A tyrosine on a short helix, with a lysine, serines and a valine close by, marks the binding site on this target, a bacterial protein annotated as bacteriocin-protection, YdeI or OmpD-associated. The binder was a helical minibinder of 93 residues. All structures and outcomes described here were computed, and none was measured in an experiment.

Target sequence: MNEPGLEQVRAAKADGRWDNANTASELNVPEDFLAALEDNPEAKRFFDTLNKSSRYVIAHELTNAKKTVTRKKRFNKFLNMLLRGAKP

Starting binder: HLSEEEKRRIKRALLRELEELKGDFEENFRDAFRAKGGSGRDLRLMRRYVRRMRRDAERTRRRMKRVEPEEARRALTDFIQRSVRLLLSFRAN

The predicted pose of the binder on its target:
Amino acid sequence: MNEPGLEQVRAAKADGRWDNANTASELNVPEDFLAALEDNPEAKRFFDTLNKSSRYVIAHELTNAKKTVTRKKRFNKFLNMLLRGAKP
Amino acid sequence: HLSEEEKRRIKRALLRELEELKGDFEENFRDAFRAKGGSGRDLRLMRRYVRRMRRDAERTRRRMKRVEPEEARRALTDFIQRSVRLLLSFRAN
């Protein structure tokens, strides 16, 4: 198995090519939030300790934010929580 | 079209994920309980939320067994979303 296959799956999700045929794992943490974690090592380390349901809290709240303002607020809230070691 | 064997394999994997998530959410409720200070009031409240989530998991399990894999996946996703809302509600109360 090679790494390009995983990247292609993520790209397809970003482009909206994935539909309801995918597993529940498709309720994933958005790519922009994962990128922010890579720029913040302490938050990344704490995020890696979270169980699936904690990651789903972040995924759910970012995915279901209807307004850009609300999503941005939730994004920053979760990143700051992870930076201080607070569970979402 | 998926074979019947492939359908059964997919549904087994989804059912395993449901059980894993149920346990994860139970742990998260306990963590939230401790973060709130662990009062007797908080314990009773947590028990109510956990019972609701457990009943929802049971209904979700039964539906997943009776439907096609695509619908089972949606049912699992819906369970996850409802459980997140329950957890956030418990934390707010």

In the starting model, the binder's first helix ran along target N51 to S54 and formed salt bridges with target K52 and K87. Its third helix lay against target Y56, V57, H60 and E61. Each variant was built on the running best and compared with it.

## Variant 1: L88→F

Binder L88, in the third helix, packed against target E61. Replacing it with phenylalanine diminished predicted binding. The ring touched target V57 as well as E61, but binder V84 lost its contact with target Y56. The bulkier side chain may have disturbed the fit of its neighbour one turn away.

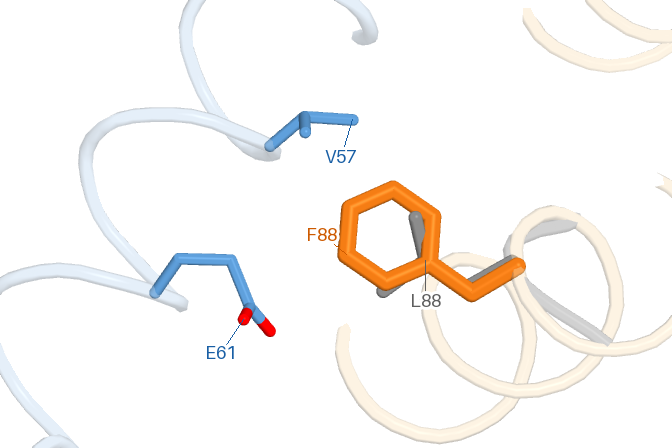
L88→F beside target V57 and E61, with the old side chain in gray, the new one in orange and target residues in blue. In every panel, a dashed line is a polar contact in that particular model; the description keeps to bonds found in a majority of the models.

## Variant 2: D24→N and F25→Q

In the first helix, binder D24 lay against target N51 and hydrogen-bonded through backbone atoms with target N51, K52 and S53, while binder F25 rested on S53. It would seem that D24→N with F25→Q left predicted affinity lower.

Both new residues still touched the target, but N24 made none of the aspartate's hydrogen bonds, and binder N28 lost its bond to target S53. A carboxylate probably suits this backbone better than an amide does, though the loss of the aromatic ring could also have mattered.

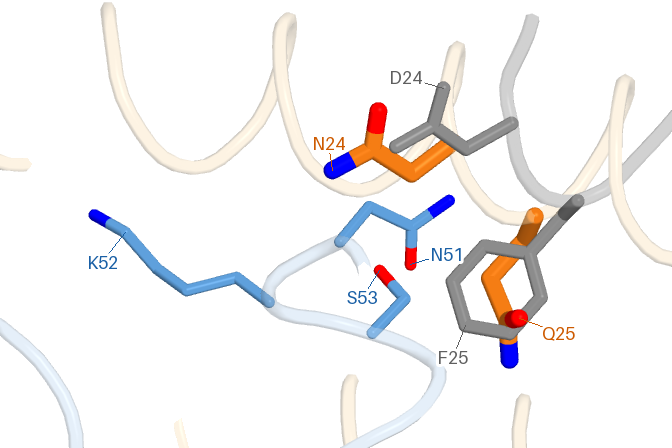
D24→N and F25→Q with target N51, K52 and S53.

## Variant 3: V84→A

Binder V84, in the third helix, sat among target Y56, V57 and H60. Against the target, the V84→A variant was predicted to perform worse than the running best. The complex could not be modelled reliably, so there were no new contacts to interpret. Alanine plausibly left too little side chain to fill this largely nonpolar patch.

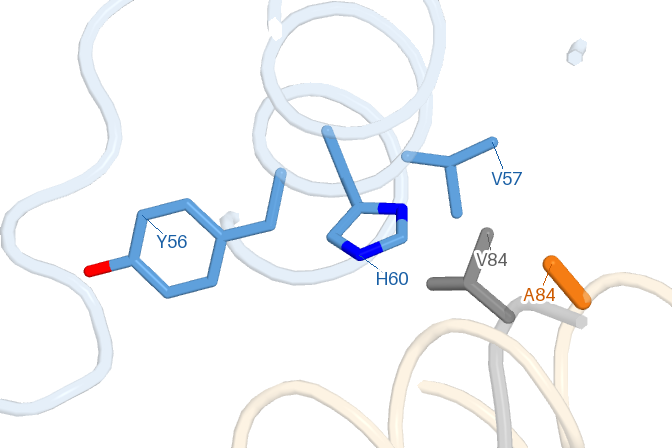
V84→A with target Y56, V57 and H60.

## Variant 4: E70→Q

Binder E70, early in the third helix, touched target N20. With glutamine swapped in, the binder was expected to bind much like the running best, which stayed in place. Q70 had no consistent contact with the target, suggesting that neither the charge nor this peripheral contact contributed much.

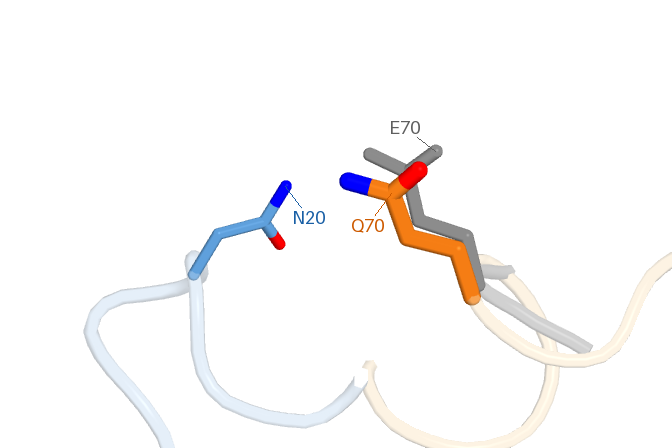
E70→Q near target N20.

## Variant 5: R85→K

Binder R85, in the third helix, only grazed target H60. R85→K was binding-neutral in the prediction and was not kept. The lysine packed against H60, and binder Q81 gained a hydrogen bond to target E26. The substitution preserved the positive charge, and the added contacts brought no evident benefit.

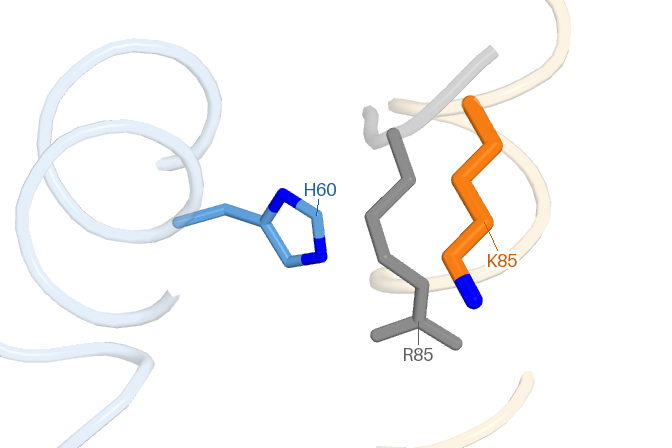
R85→K beside target H60.

## Variant 6: I80→L

Binder I80, in the third helix, packed against target Y56. The I80→L mutant showed diminished computed binding. Leucine still reached Y56 and also touched target S25, but the binder shifted: its E17 gained a hydrogen bond to the backbone of target A24, and its L21 came away from Y56. The two side chains are the same size, so the position of the branch probably matters for the fit against the tyrosine.

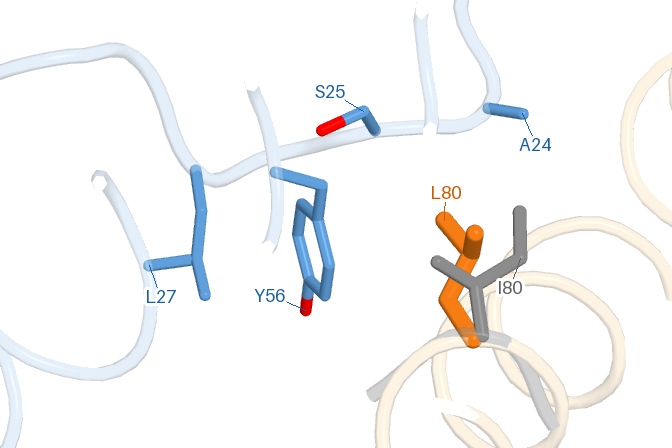
I80→L with target A24, S25, L27 and Y56.

## Variant 7: Q81→S

Binder Q81, the next residue along, lay against target H60. Q81→S appeared to leave predicted affinity where it was, and the glutamine stayed. Serine only brushed target L27 and H60, while binder E17 picked up a hydrogen bond to the backbone of target A24. A long side chain did not seem necessary here.

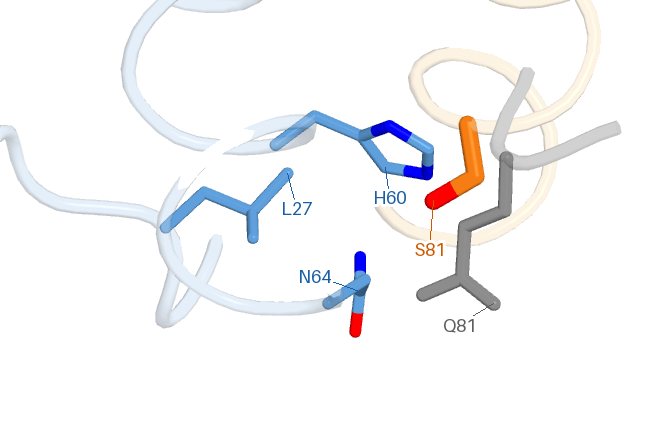
Q81→S with target L27, H60 and N64.

## Variant 8: E17→R and N28→G

In the first helix, binder E17 formed a salt bridge with target K52 and a hydrogen bond with Y56. Binder N28 hydrogen-bonded to target N51, S53 and S54. The variant carrying E17→R and N28→G was predicted to perform on par with the running best and was not adopted.

Both new residues made only glancing contact, and the binder moved, giving up the salt bridge between its E20 and target K52. Binder D24 now packed against K52, and binder D31 hydrogen-bonded to target N51. This rearrangement may have compensated, but the contacts do not really explain why so many losses cost so little.

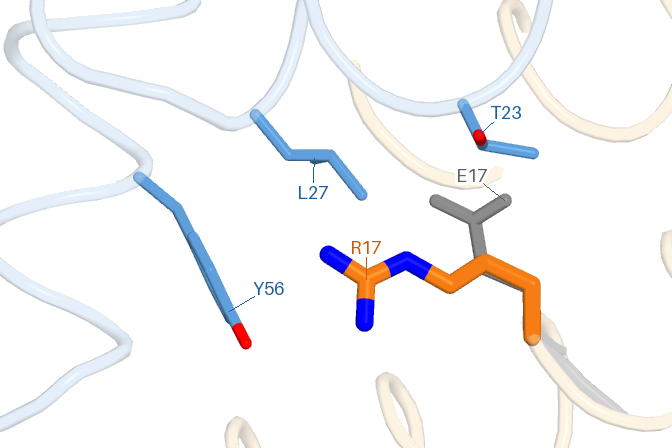
E17→R, one of the paired substitutions, with target T23, L27 and Y56.

## Variant 9: Q81→T

Binder Q81 still rested on target H60. With threonine in its place, the binder was modelled as binding about as well as the running best, which was retained. T81 made only slight contact with H60, and in a shifted pose binder L14 met target W18. As with serine, a small polar residue seemed sufficient.

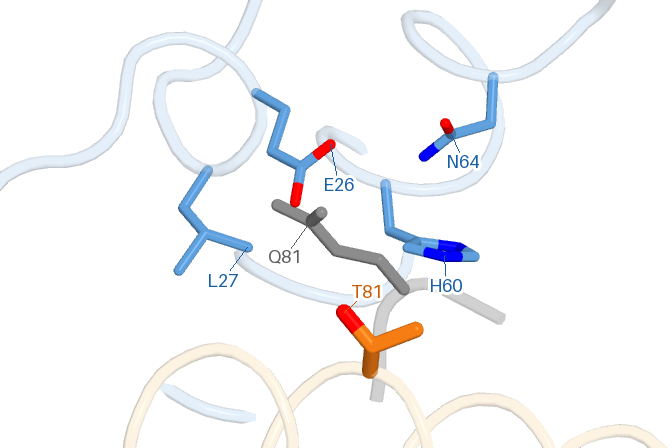
Q81→T with target E26, L27, H60 and N64.

## Variant 10: R91→K

Binder R91, near the end of the third helix, hydrogen-bonded to the backbone of target P88. R91→K was a predicted gain for binding, and this variant became the running best. The lysine bonded to the backbone of both target K87 and P88. Its compact amino group may fit among the carbonyls at the target's C-terminus more easily than arginine's broad, flat tip.

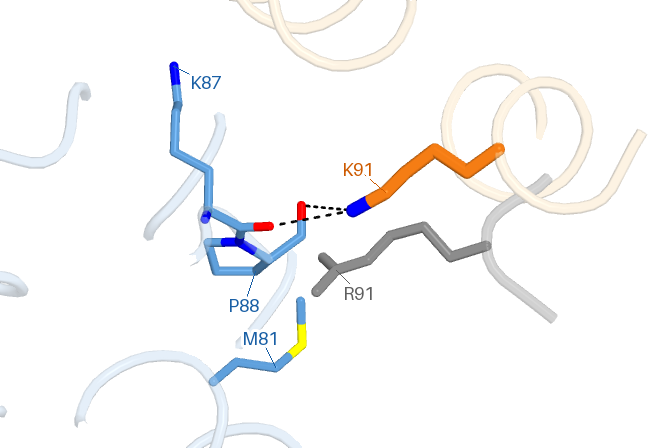
R91→K with target M81, K87 and P88.

## Variant 11: I80→L

In the design carrying K91, binder I80 again packed against target Y56. Mutating it to leucine diminished predicted binding here too. L80 kept the contact with Y56, and binder L21 gained a backbone hydrogen bond with target S53, so no lost contact accounted for the result. The same outcome in both backgrounds supported a preference for isoleucine's shape.

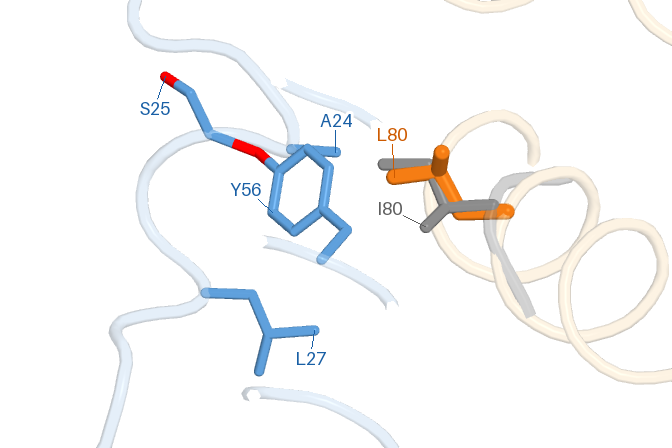
I80→L in the K91 background, with target A24, S25, L27 and Y56.

## Variant 12: E17→D

In the running best, binder E17 packed against target A24 and K52 and formed a salt bridge with that lysine. It would seem that E17→D left computed affinity lower. The aspartate touched only target N22, and binder L76 also lost its contact with target A24. The charge was unchanged, so the shorter side chain probably could not span A24 and K52 as glutamate had in this pose.

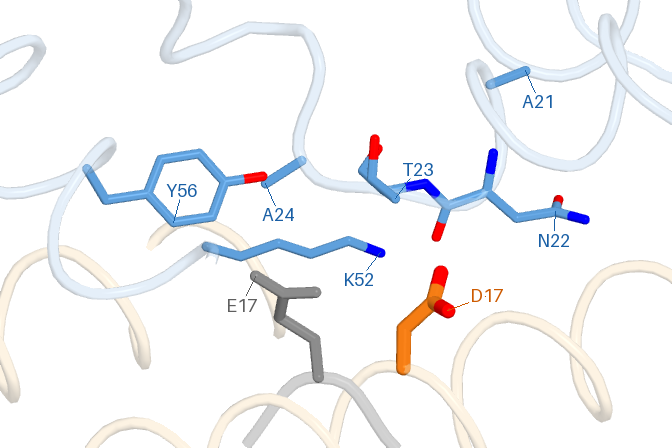
E17→D with target A21 to A24, K52 and Y56.

## Variant 13: E17→D and E27→N

Binder E17 lay between target A24 and K52, while binder E27, further along the first helix, only skimmed target N51 and K87. With E17→D and E27→N together, the variant was predicted to perform far worse than the running best.

This time D17 kept the salt bridge to K52 and touched target T23, while N27 had no lasting contact. Both D17 variants lost the packing of binder positions 17 and 76 against target A24, which makes that a likelier common cause than the salt bridge. Removing a negative charge near target K87 may have added to the loss, but E27→N was never tried alone.

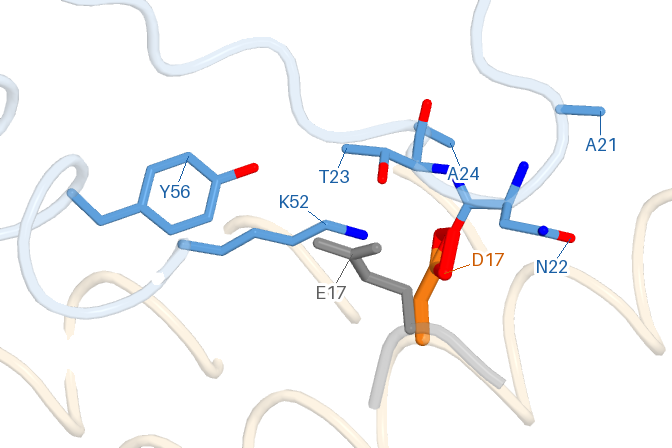
E17→D, from the variant also carrying E27→N, with target A21 to A24, K52 and Y56.

## Variant 14: L14→Y

Binder L14, in the first helix, made marginal contact with target A24 in the running best. Swapping in tyrosine gave a binder predicted to bind about equally well, and the leucine stayed. Y14 merely grazed target N22, so the larger ring apparently found little to pack against at this edge.

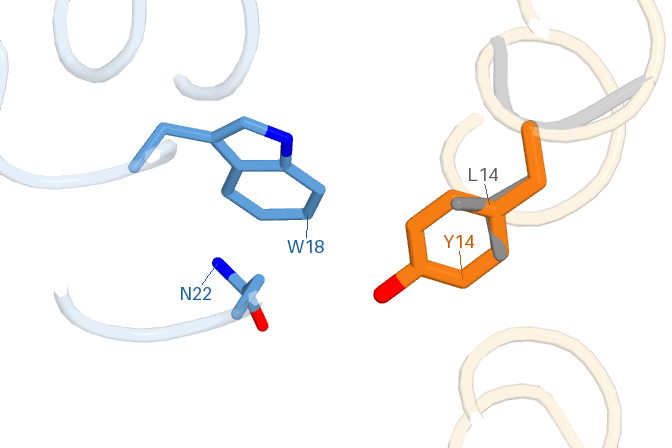
L14→Y near target W18 and N22.

## Variant 15: N28→D

Binder N28 hydrogen-bonded to target N51, S53, S54 and K87 in the running best. N28→D was a large predicted gain for binding and was carried forward. The aspartate kept the hydrogen bonds to N51 and S53, lost the one to S54, and formed a salt bridge with K87. Adding a negative charge beside the lysine, with almost no change in shape, probably explains the gain.

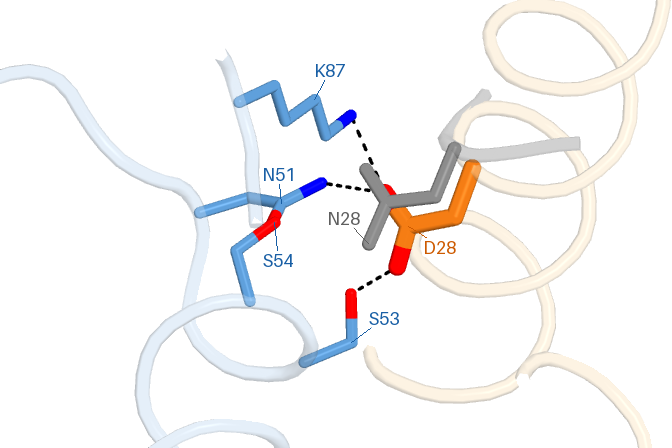
N28→D with target N51, S53, S54 and K87.

## Variant 16: D24→N and D28→E

Binder D24 packed against target N51 and S53 and hydrogen-bonded to the backbone of K52 and S53. Binder D28 bonded to target N51 and S53 and paired with K87. In the mutant combining D24→N and D28→E, predicted binding was greatly diminished.

E28 kept the salt bridge and the bond to target S53, but exchanged N51 for S54. N24 again made no backbone hydrogen bonds, and binder E20 lost its salt bridge with target K52. Both variants containing N24 fared poorly, which casts suspicion on it, although neither isolated it and the longer E28 may share the blame.

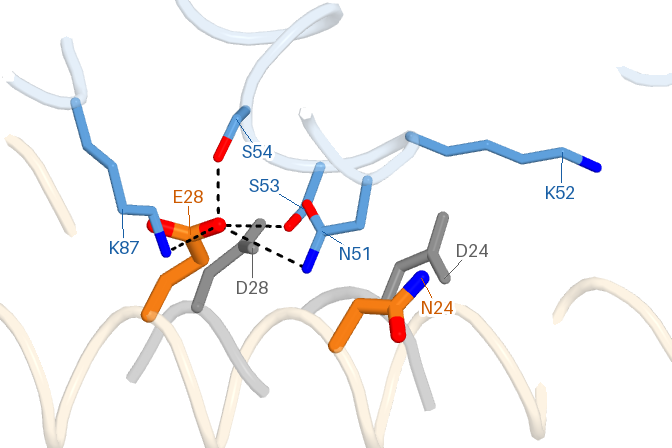
D24→N and D28→E with target N51 to S54 and K87.

## Variant 17: L87→Y and N93→Q

Binder L87, in the third helix, only just reached target V57, and N93, at the binder's C-terminus, had no regular contact. Together, L87→Y and N93→Q appeared to leave predicted affinity higher, and both were kept.

The tyrosine packed against target V57 and hydrogen-bonded to the backbone of P88, while binder D28 gained packing against target K87. Q93 remained uninvolved. The contacts point to the tyrosine, whose ring and hydroxyl can serve nonpolar and polar partners at once, but the substitutions were not tested separately.

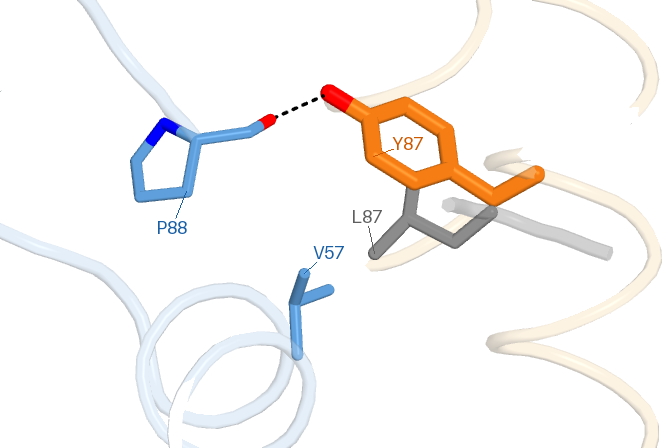
L87→Y with target V57 and P88.

## What the target wants

The best design overall carried N28→D, L87→Y, R91→K and N93→Q. It was predicted to bind far better than the starting binder, and its interface was modelled with confidence.

Final binder: HLSEEEKRRIKRALLRELEELKGDFEEDFRDAFRAKGGSGRDLRLMRRYVRRMRRDAERTRRRMKRVEPEEARRALTDFIQRSVRLYLSFKAQ

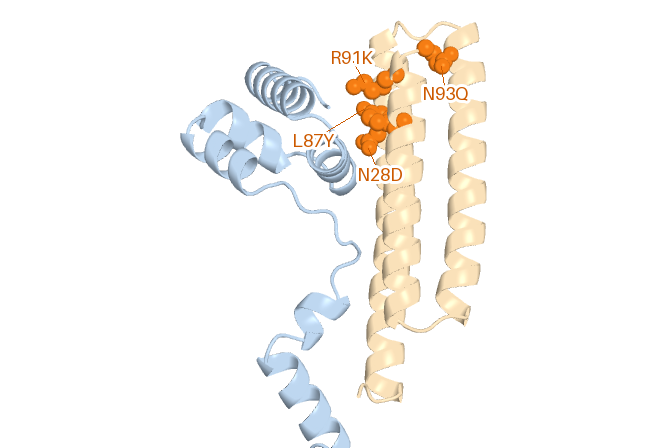
The final complex, with the target in pale blue, the binder in pale orange and the side chains that differ from the start as orange spheres.

The predictions favor closely fitted, branched nonpolar side chains over target Y56, V57 and H60: isoleucine at binder position 80 and valine at 84, with leucine at 88 against target E61. Shrinking position 84, moving the branch at 80 or placing phenylalanine at 88 all lowered predicted binding.

Along the first helix, they favor acidic residues of the appropriate length. Aspartate at 28 gave the largest predicted gain, linking target N51 and S53 with K87. Aspartate at 24, against the backbone of target K52 and S53, looks worth keeping, although the evidence came from paired substitutions. At 17, beside target A24 and K52, glutamate was preferred to aspartate; arginine was tolerated in its one test, alongside G28 and in a shifted pose.

At the target's C-terminus, the predictions favor hydrogen-bond donors that reach the backbone: lysine at binder position 91 and probably tyrosine at 87. Binder positions 14, 70, 81 and 85 accepted the substitutions tried without a computed benefit, even where new contacts appeared.